Nanobody design review: ribosomal protein uL29

Target, large ribosomal subunit protein uL29 from the FCB group: MKPHEIRELSDEEIRKRIQELKENLANLKFQAAIGGQVQNPVQVRYIRKDIARMKTILRIRELQAKQPSKSIEESKQ

Starting nanobody: EVQLLESGGGLVQPGGSLRLSCAASGRTSIIVGMAWFRQAPGKERELVSEIFFDGDIYYADSVKGRFTISRDNSKNTLYLQMNSLKPEDTAVYYCNAEVFLRLDPYEYWGQGTLVTVSS

The predicted pose of the binder on its target:
Amino acid sequence: MKPHEIRELSDEEIRKRIQELKENLANLKFQAAIGGQVQNPVQVRYIRKDIARMKTILRIRELQAKQPSKSIEESKQ
Amino acid sequence: EVQLLESGGGLVQPGGSLRLSCAASGRTSIIVGMAWFRQAPGKERELVSEIFFDGDIYYADSVKGRFTISRDNSKNTLYLQMNSLKPEDTAVYYCNAEVFLRLDPYEYWGQGTLVTVSS
């Protein structure tokens, strides 16, 4: 997905897309494990990169929209 | 605007260790991911390891268990700890980063640092 297309999505749409990409990635890993075939490393890298870009945009929006607080247990450093 | 500077390369004997560093400078807002690539003479550049914003890490099979990637966010510095080095690890190692500048991703490369593993 192109970066400018990601910017136009709502946070909810981005989260749904991340879940879809994670499922796609999990399916690729499962097929490699049961078939013994080498997964396509270029395709796997692109999927991981798209997930990372989408998470980055959500993080940017989160920082802009709300003050950080010490409520965060999901972000263990 | 963003510059990557590698260091830590050198000549080392088989079985030895080196630690590579890649310092990022300039106006970096948010780093999507950082990676180490290497290119041996006469070969195409290959991905060695990658660390993403969310902490997800990748290693090429050829380096698993021997190399460790890490990042110090307070210094904007990427590290590669290379243990149990072999002659086939000889290459120029490049730092790579994807950075968002005003919500657009840009890719940057360092100049490379030479690692030579030889007896």

The site is a helical surface where the target's basic residues, including R7, R45, R48, K49, R53 and K55, lie alongside A52, T56, I57, I60 and L63. Numbering is sequential along each chain, with no antibody scheme. Every structure and binding outcome here is computed, and none is measured. Substitutions are always in the binder, and the starting design is the first running best.

The first candidate makes I30→G and V32→I in CDR1 and L101→S in CDR3. The starting design has no reliable pose, so the old contacts are unknown. The prediction is a regression from the running best. The pose stays unresolved, offering no explanation.

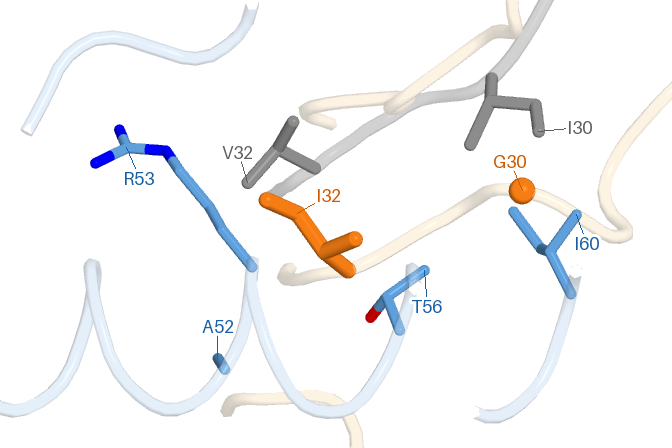
V32→I and I30→G near the target's A52, R53, T56 and I60, with old side chains gray, new ones orange and target residues blue. These views use one predicted model apiece and draw its polar contacts as dashes; the discussion ignores those that don't recur across predictions.

E50→A and Y58→G shorten two CDR2 side chains whose contacts are also unknown. This variant should bind less tightly than the running best. Again no dependable pose emerges to show why.

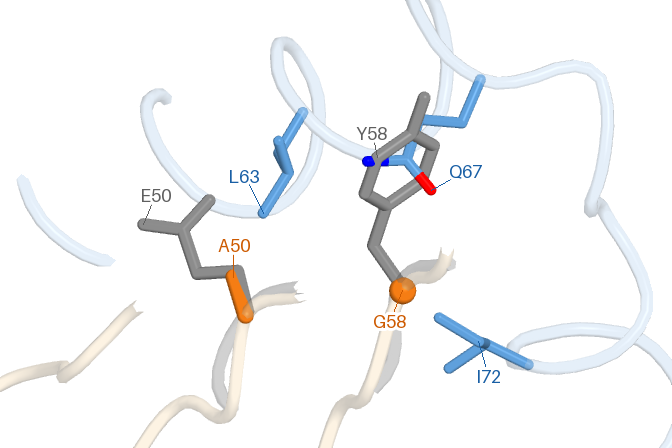
E50→A and Y58→G near the target's L63, Q67 and I72, with the old binder overlaid on the new pose.

I30→F, F53→H and L103→Y change one residue in each CDR, none with known contacts. This is probably a better binder, and it becomes the running best. A pose appears: F30 rests against the target's R59, I60, L63 and I72, Y103 meets its R7, I57 and I60, and H53 grazes its R59. The two larger rings plausibly cover exposed hydrophobic surface, though no substitution is isolated.

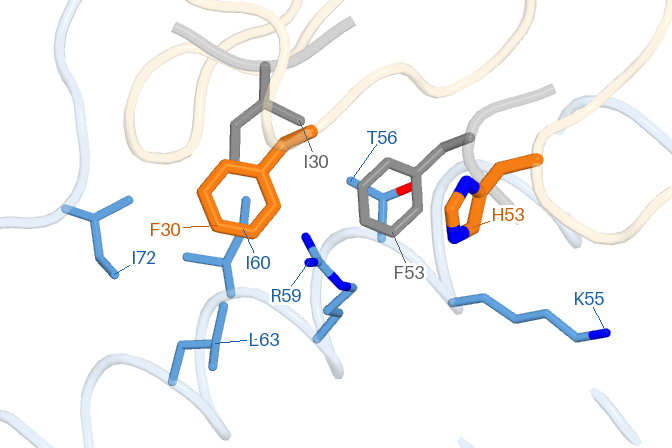
I30→F and F53→H with the target's K55, T56, R59, I60, L63 and I72.

G33→S changes a CDR1 residue with no steady contact, and D54→P removes a CDR2 salt bridge to the target's K55. The pair performs better in prediction and is carried forward. S33 hydrogen-bonds to the target's K49, and P54 keeps contact with K55. H53 settles against the target's K55 and T56, and Y103 bonds to its Q64, while S29 loses a backbone bond to its R59. The new hydroxyl and a stiffer loop may both help.

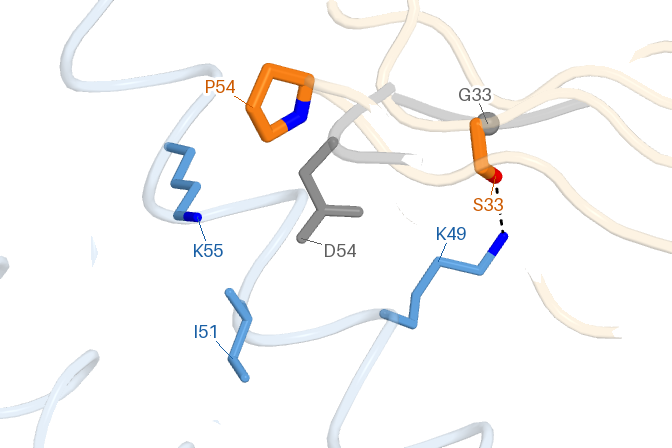
D54→P and G33→S with the target's K49, I51 and K55.

Next come H53→F, D56→N and R102→D. H53 lies against the target's K55 and T56, D56 pairs with its R48, and R102 has no steady partner. With these made, binding is likely to be far poorer. F53 keeps the same neighbors and D102 gains a salt bridge to the target's R7, but N56 loses R48, and F100 shifts from the target's T56 and I60 toward its P3 and I6. The lost charge pair and displaced packing are plausible causes.

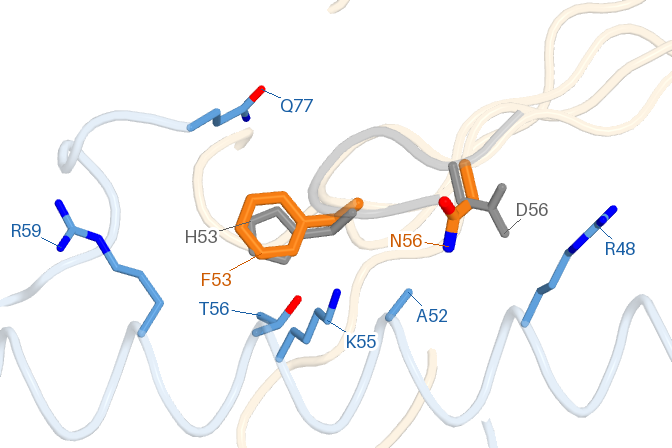
H53→F and D56→N with the target's R48, A52, K55, T56 and R59.

R102→D returns with D104→Q, which removes a CDR3 salt bridge to the target's R7. When they are introduced, predicted binding declines. D102 takes over that bridge and Q104 has no steady contact. Despite new bonds elsewhere, F30, H53 and P54 lose contact with the target's L63, T56 and K55 respectively, which may matter more than the swapped charge pair.

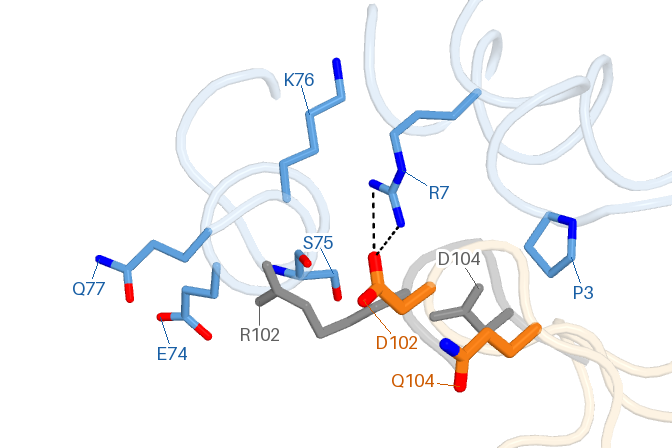
R102→D and D104→Q near the target's P3 and R7.

R27→M, Y58→L and E98→D touch all three CDRs. R27 brushes the target's E73 and K76, Y58 brushes its R48, and E98 bridges its K49 and R53. The computed result is a large regression. The binder adopts another pose, with L58 against the target's R15 and Q19, D98 paired with its K22 and K55, and M27 free. The contacts do not reveal which change prompts the move.

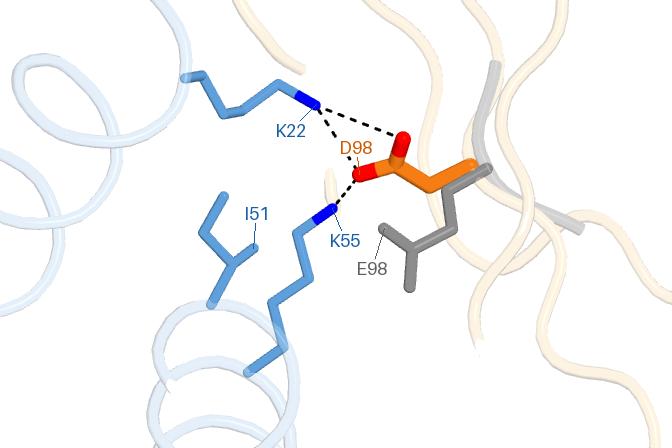
E98→D with the target's K22, I51 and K55, the old binder overlaid on the new pose.

F52→Q and P54→G alter CDR2, where F52 sits against the target's R48, K49 and A52, and P54 against its K55. This variant should bind far less tightly than the running best. No reliable pose remains. Losing an aromatic face while loosening the backbone could leave the loop poorly anchored.

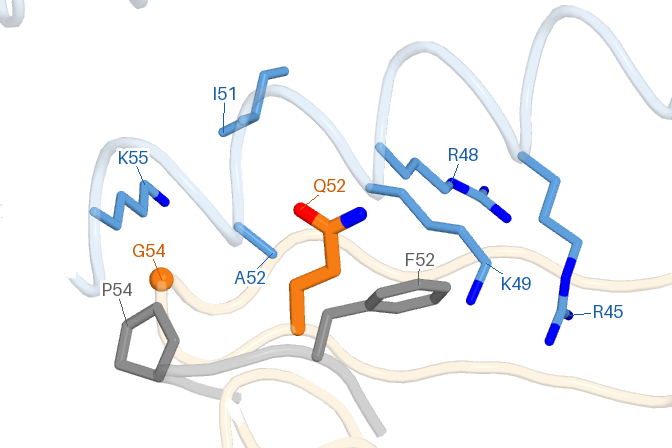
F52→Q and P54→G with the target's R48, K49, A52 and K55.

F52→W enlarges that same ring, alongside T28→S and L101→K at positions without steady contacts. This is probably a much worse binder. W52 keeps the target's R48 and A52 but loses its K49, H53 loses its T56, and S28 and K101 stay free. Tryptophan may be too bulky here, although it is not tested alone.

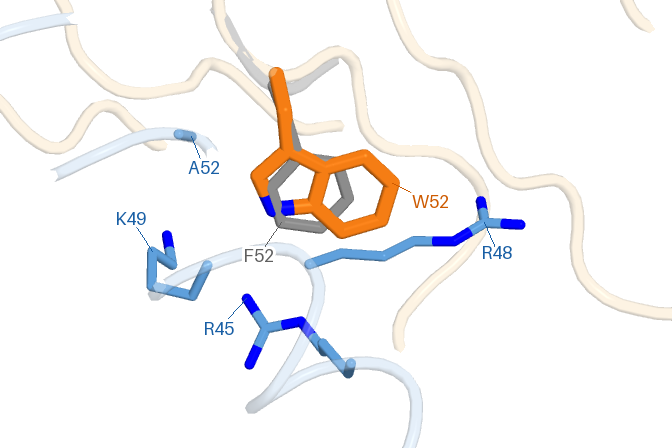
F52→W with the target's R45, R48, K49 and A52.

H53→Y enlarges the residue against the target's K55 and T56, and E98→D shortens the acid bridging its K49 and R53. The pair is predicted to perform on par with the running best, which stays. Y53 also reaches the target's R59, D98 keeps both bridges, and F30 loses its contact with the target's I72. Both positions seem to allow similar chemistry, so E98→D alone is unlikely to explain the earlier change of pose.

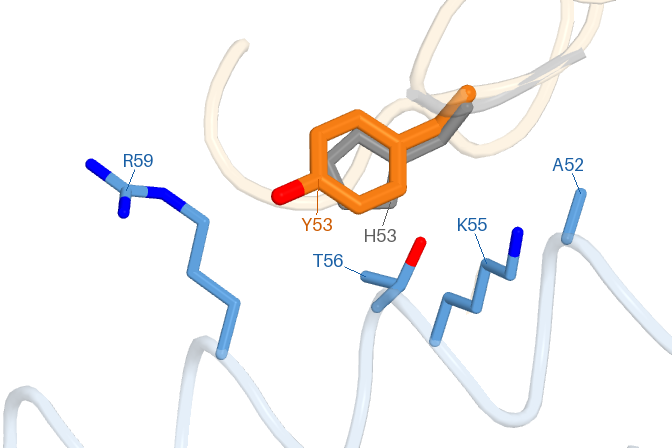
H53→Y with the target's A52, K55, T56 and R59.

H53→Y now joins E50→Q and L101→E. E50 bridges the target's R45 and K49, while L101 has no steady contact. With these made, binding is likely to be much poorer. Y53 sits as in the last candidate, but Q50 only grazes R45, S33 loses its bond to K49, and E101 approaches the target's like-charged E73. Lost charge pairing and added repulsion are the likelier causes.

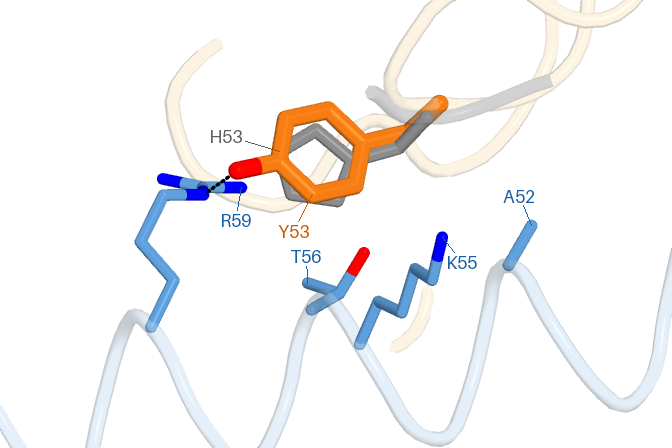
H53→Y beside the target's A52, K55, T56 and R59.

F52→R, R102→K and D104→S replace the ring against the target's R48, K49 and A52, a free arginine, and the acid paired with the target's R7. Predicted binding declines sharply. The pose becomes uncertain. An arginine at 52 would face a strongly positive patch, so repulsion may contribute.

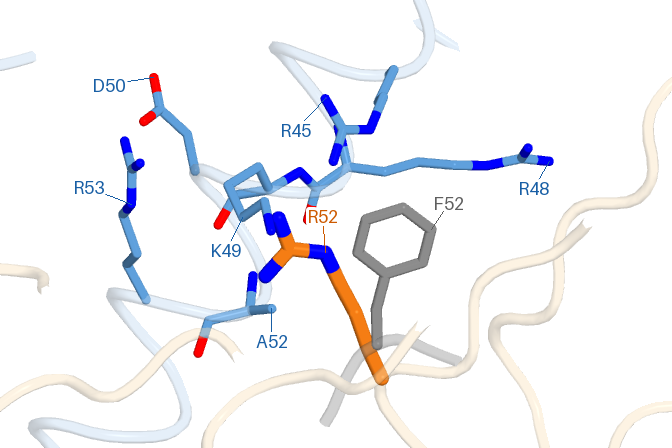
F52→R near the target's R45, R48, K49 and R53, with the variant overlaid on the earlier design's pose.

I31→V, P54→E and Y103→R follow. I31 grazes the target's T56, P54 contacts its K55, and Y103 lies against its R7, I57 and I60 while bonding to its Q64. The prediction is a regression. V31 changes little and E54 touches K55 without a salt bridge. R103 keeps only R7, and F30 and H53 also lose contacts. Uncovering the target's isoleucines is a plausible cost.

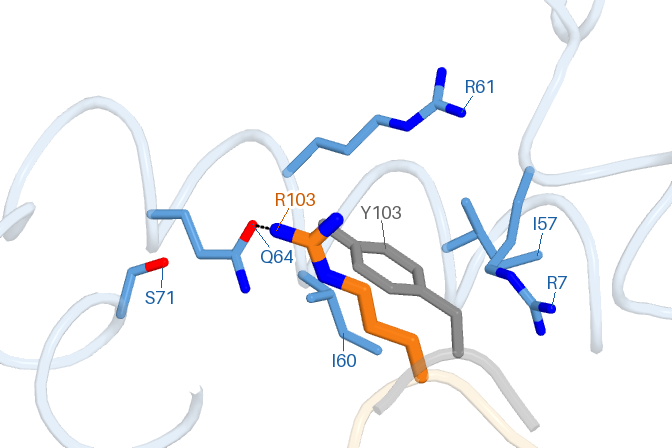
Y103→R with the target's R7, I57, I60, R61 and Q64.

F30→N, P54→R and R102→Y replace the ring against the target's I60, L63 and I72, the proline beside its K55, and the free arginine. The variant should bind far less tightly. It has no dependable pose. Asparagine would cover that hydrophobic patch poorly, and R54 could repel K55.

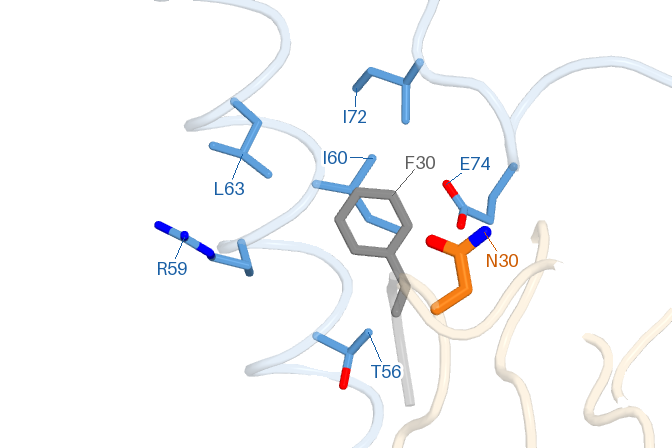
F30→N near the target's I60, L63 and I72, with the variant overlaid on the earlier design's pose.

R27→T, T28→Y and L101→N change peripheral residues, of which only R27 touches the target, lightly, at E73 and K76. This is probably a neutral change, and it is not kept. T27 grazes the target's S75, Y28 bonds backbone to backbone with its E74, F30 adds its T56, and N101 stays free. Contacts with the target's tail appear to add little.

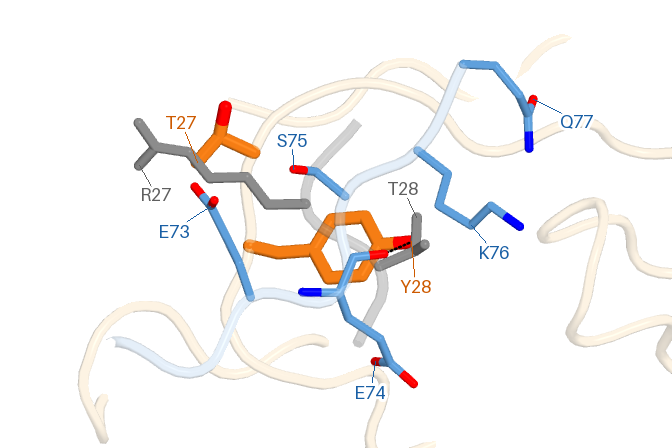
R27→T and T28→Y with the target's E73, E74, S75 and K76.

F100→M, L101→R and D104→Q all fall in CDR3. F100 lies against the target's R53, T56, I57 and I60, L101 is free, and D104 bridges the target's R7. The variant performs better in prediction and becomes the running best. M100 keeps all four neighbors, R101 is free, and Q104 takes over from P105 against the target's P3. Y103 trades the target's I60 and Q64 for P3 and a hydrogen bond to R61. Flexible methionine may let the loop reseat, but the credit cannot be divided.

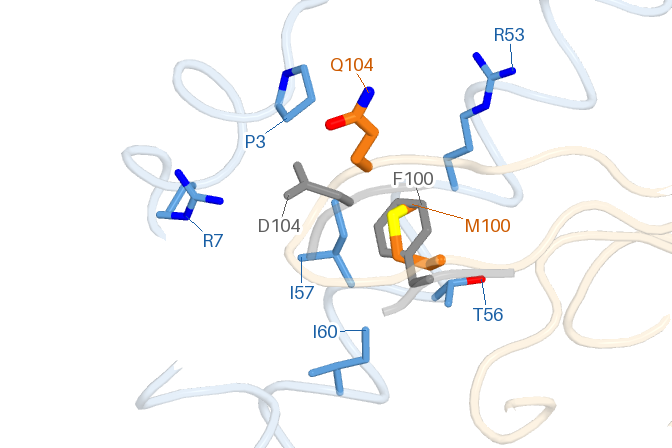
F100→M and D104→Q with the target's P3, R7, R53, T56, I57 and I60.

D56→E lengthens the acid paired with the target's R48, and R102→D changes a residue whose backbone now bonds to the target's R7. Predicted binding holds steady, and neither is kept. E56 preserves its bridge, while D102 keeps the backbone bond and adds a bridge to R7. That exposed charge pair may barely repay the water it displaces.

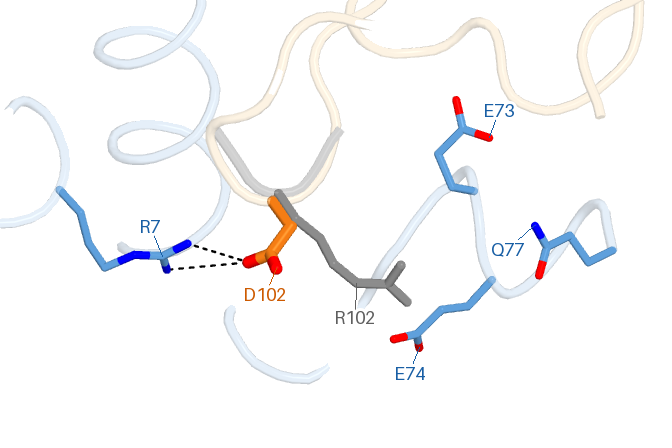
R102→D with the target's R7, E73, E74 and Q77.

The overall best carries I30→F, G33→S, F53→H, D54→P, F100→M, L101→R, L103→Y and D104→Q. It is predicted to bind far better than the start, though its modelled interface is only moderately certain.

Final nanobody: EVQLLESGGGLVQPGGSLRLSCAASGRTSFIVSMAWFRQAPGKERELVSEIFHPGDIYYADSVKGRFTISRDNSKNTLYLQMNSLKPEDTAVYYCNAEVMRRYQPYEYWGQGTLVTVSS

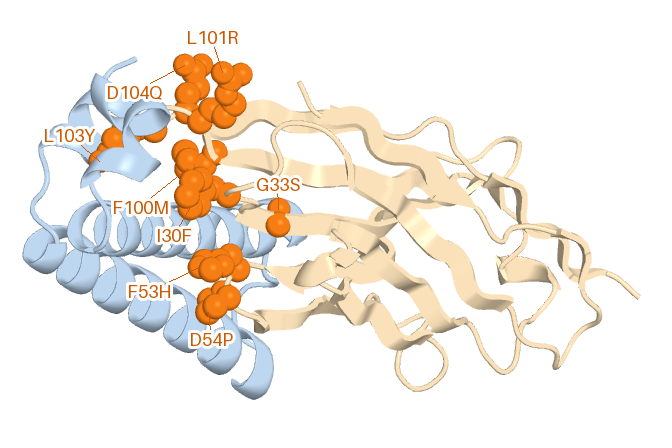
The whole final complex, with the target pale blue, the binder pale orange and side chains that differ from the start as orange spheres.

The predictions favor acids facing the target's basic cluster: binder E50 against R45 and K49, D56 or E56 against R48, and E98 or D98 against K49 and R53, with S33 also bonding to K49. They favor nonpolar cover beside it: binder F52 over the target's R48, K49 and A52, V32 against A52, R53 and T56, F30 on I60 and L63, M100 along R53 to I60, and Y103 between P3, I6, R7 and I57. Binder P54 and a histidine or tyrosine at 53 suit the target's K55. A salt bridge to its R7 appears optional.

Since substitutions always come in groups, the cautions are inferences. The predictions argue against neutralizing binder positions 50 or 56, replacing F52 or P54, putting a small or polar residue at 30 or arginine at 103, and placing an acid at 101 near the target's E73.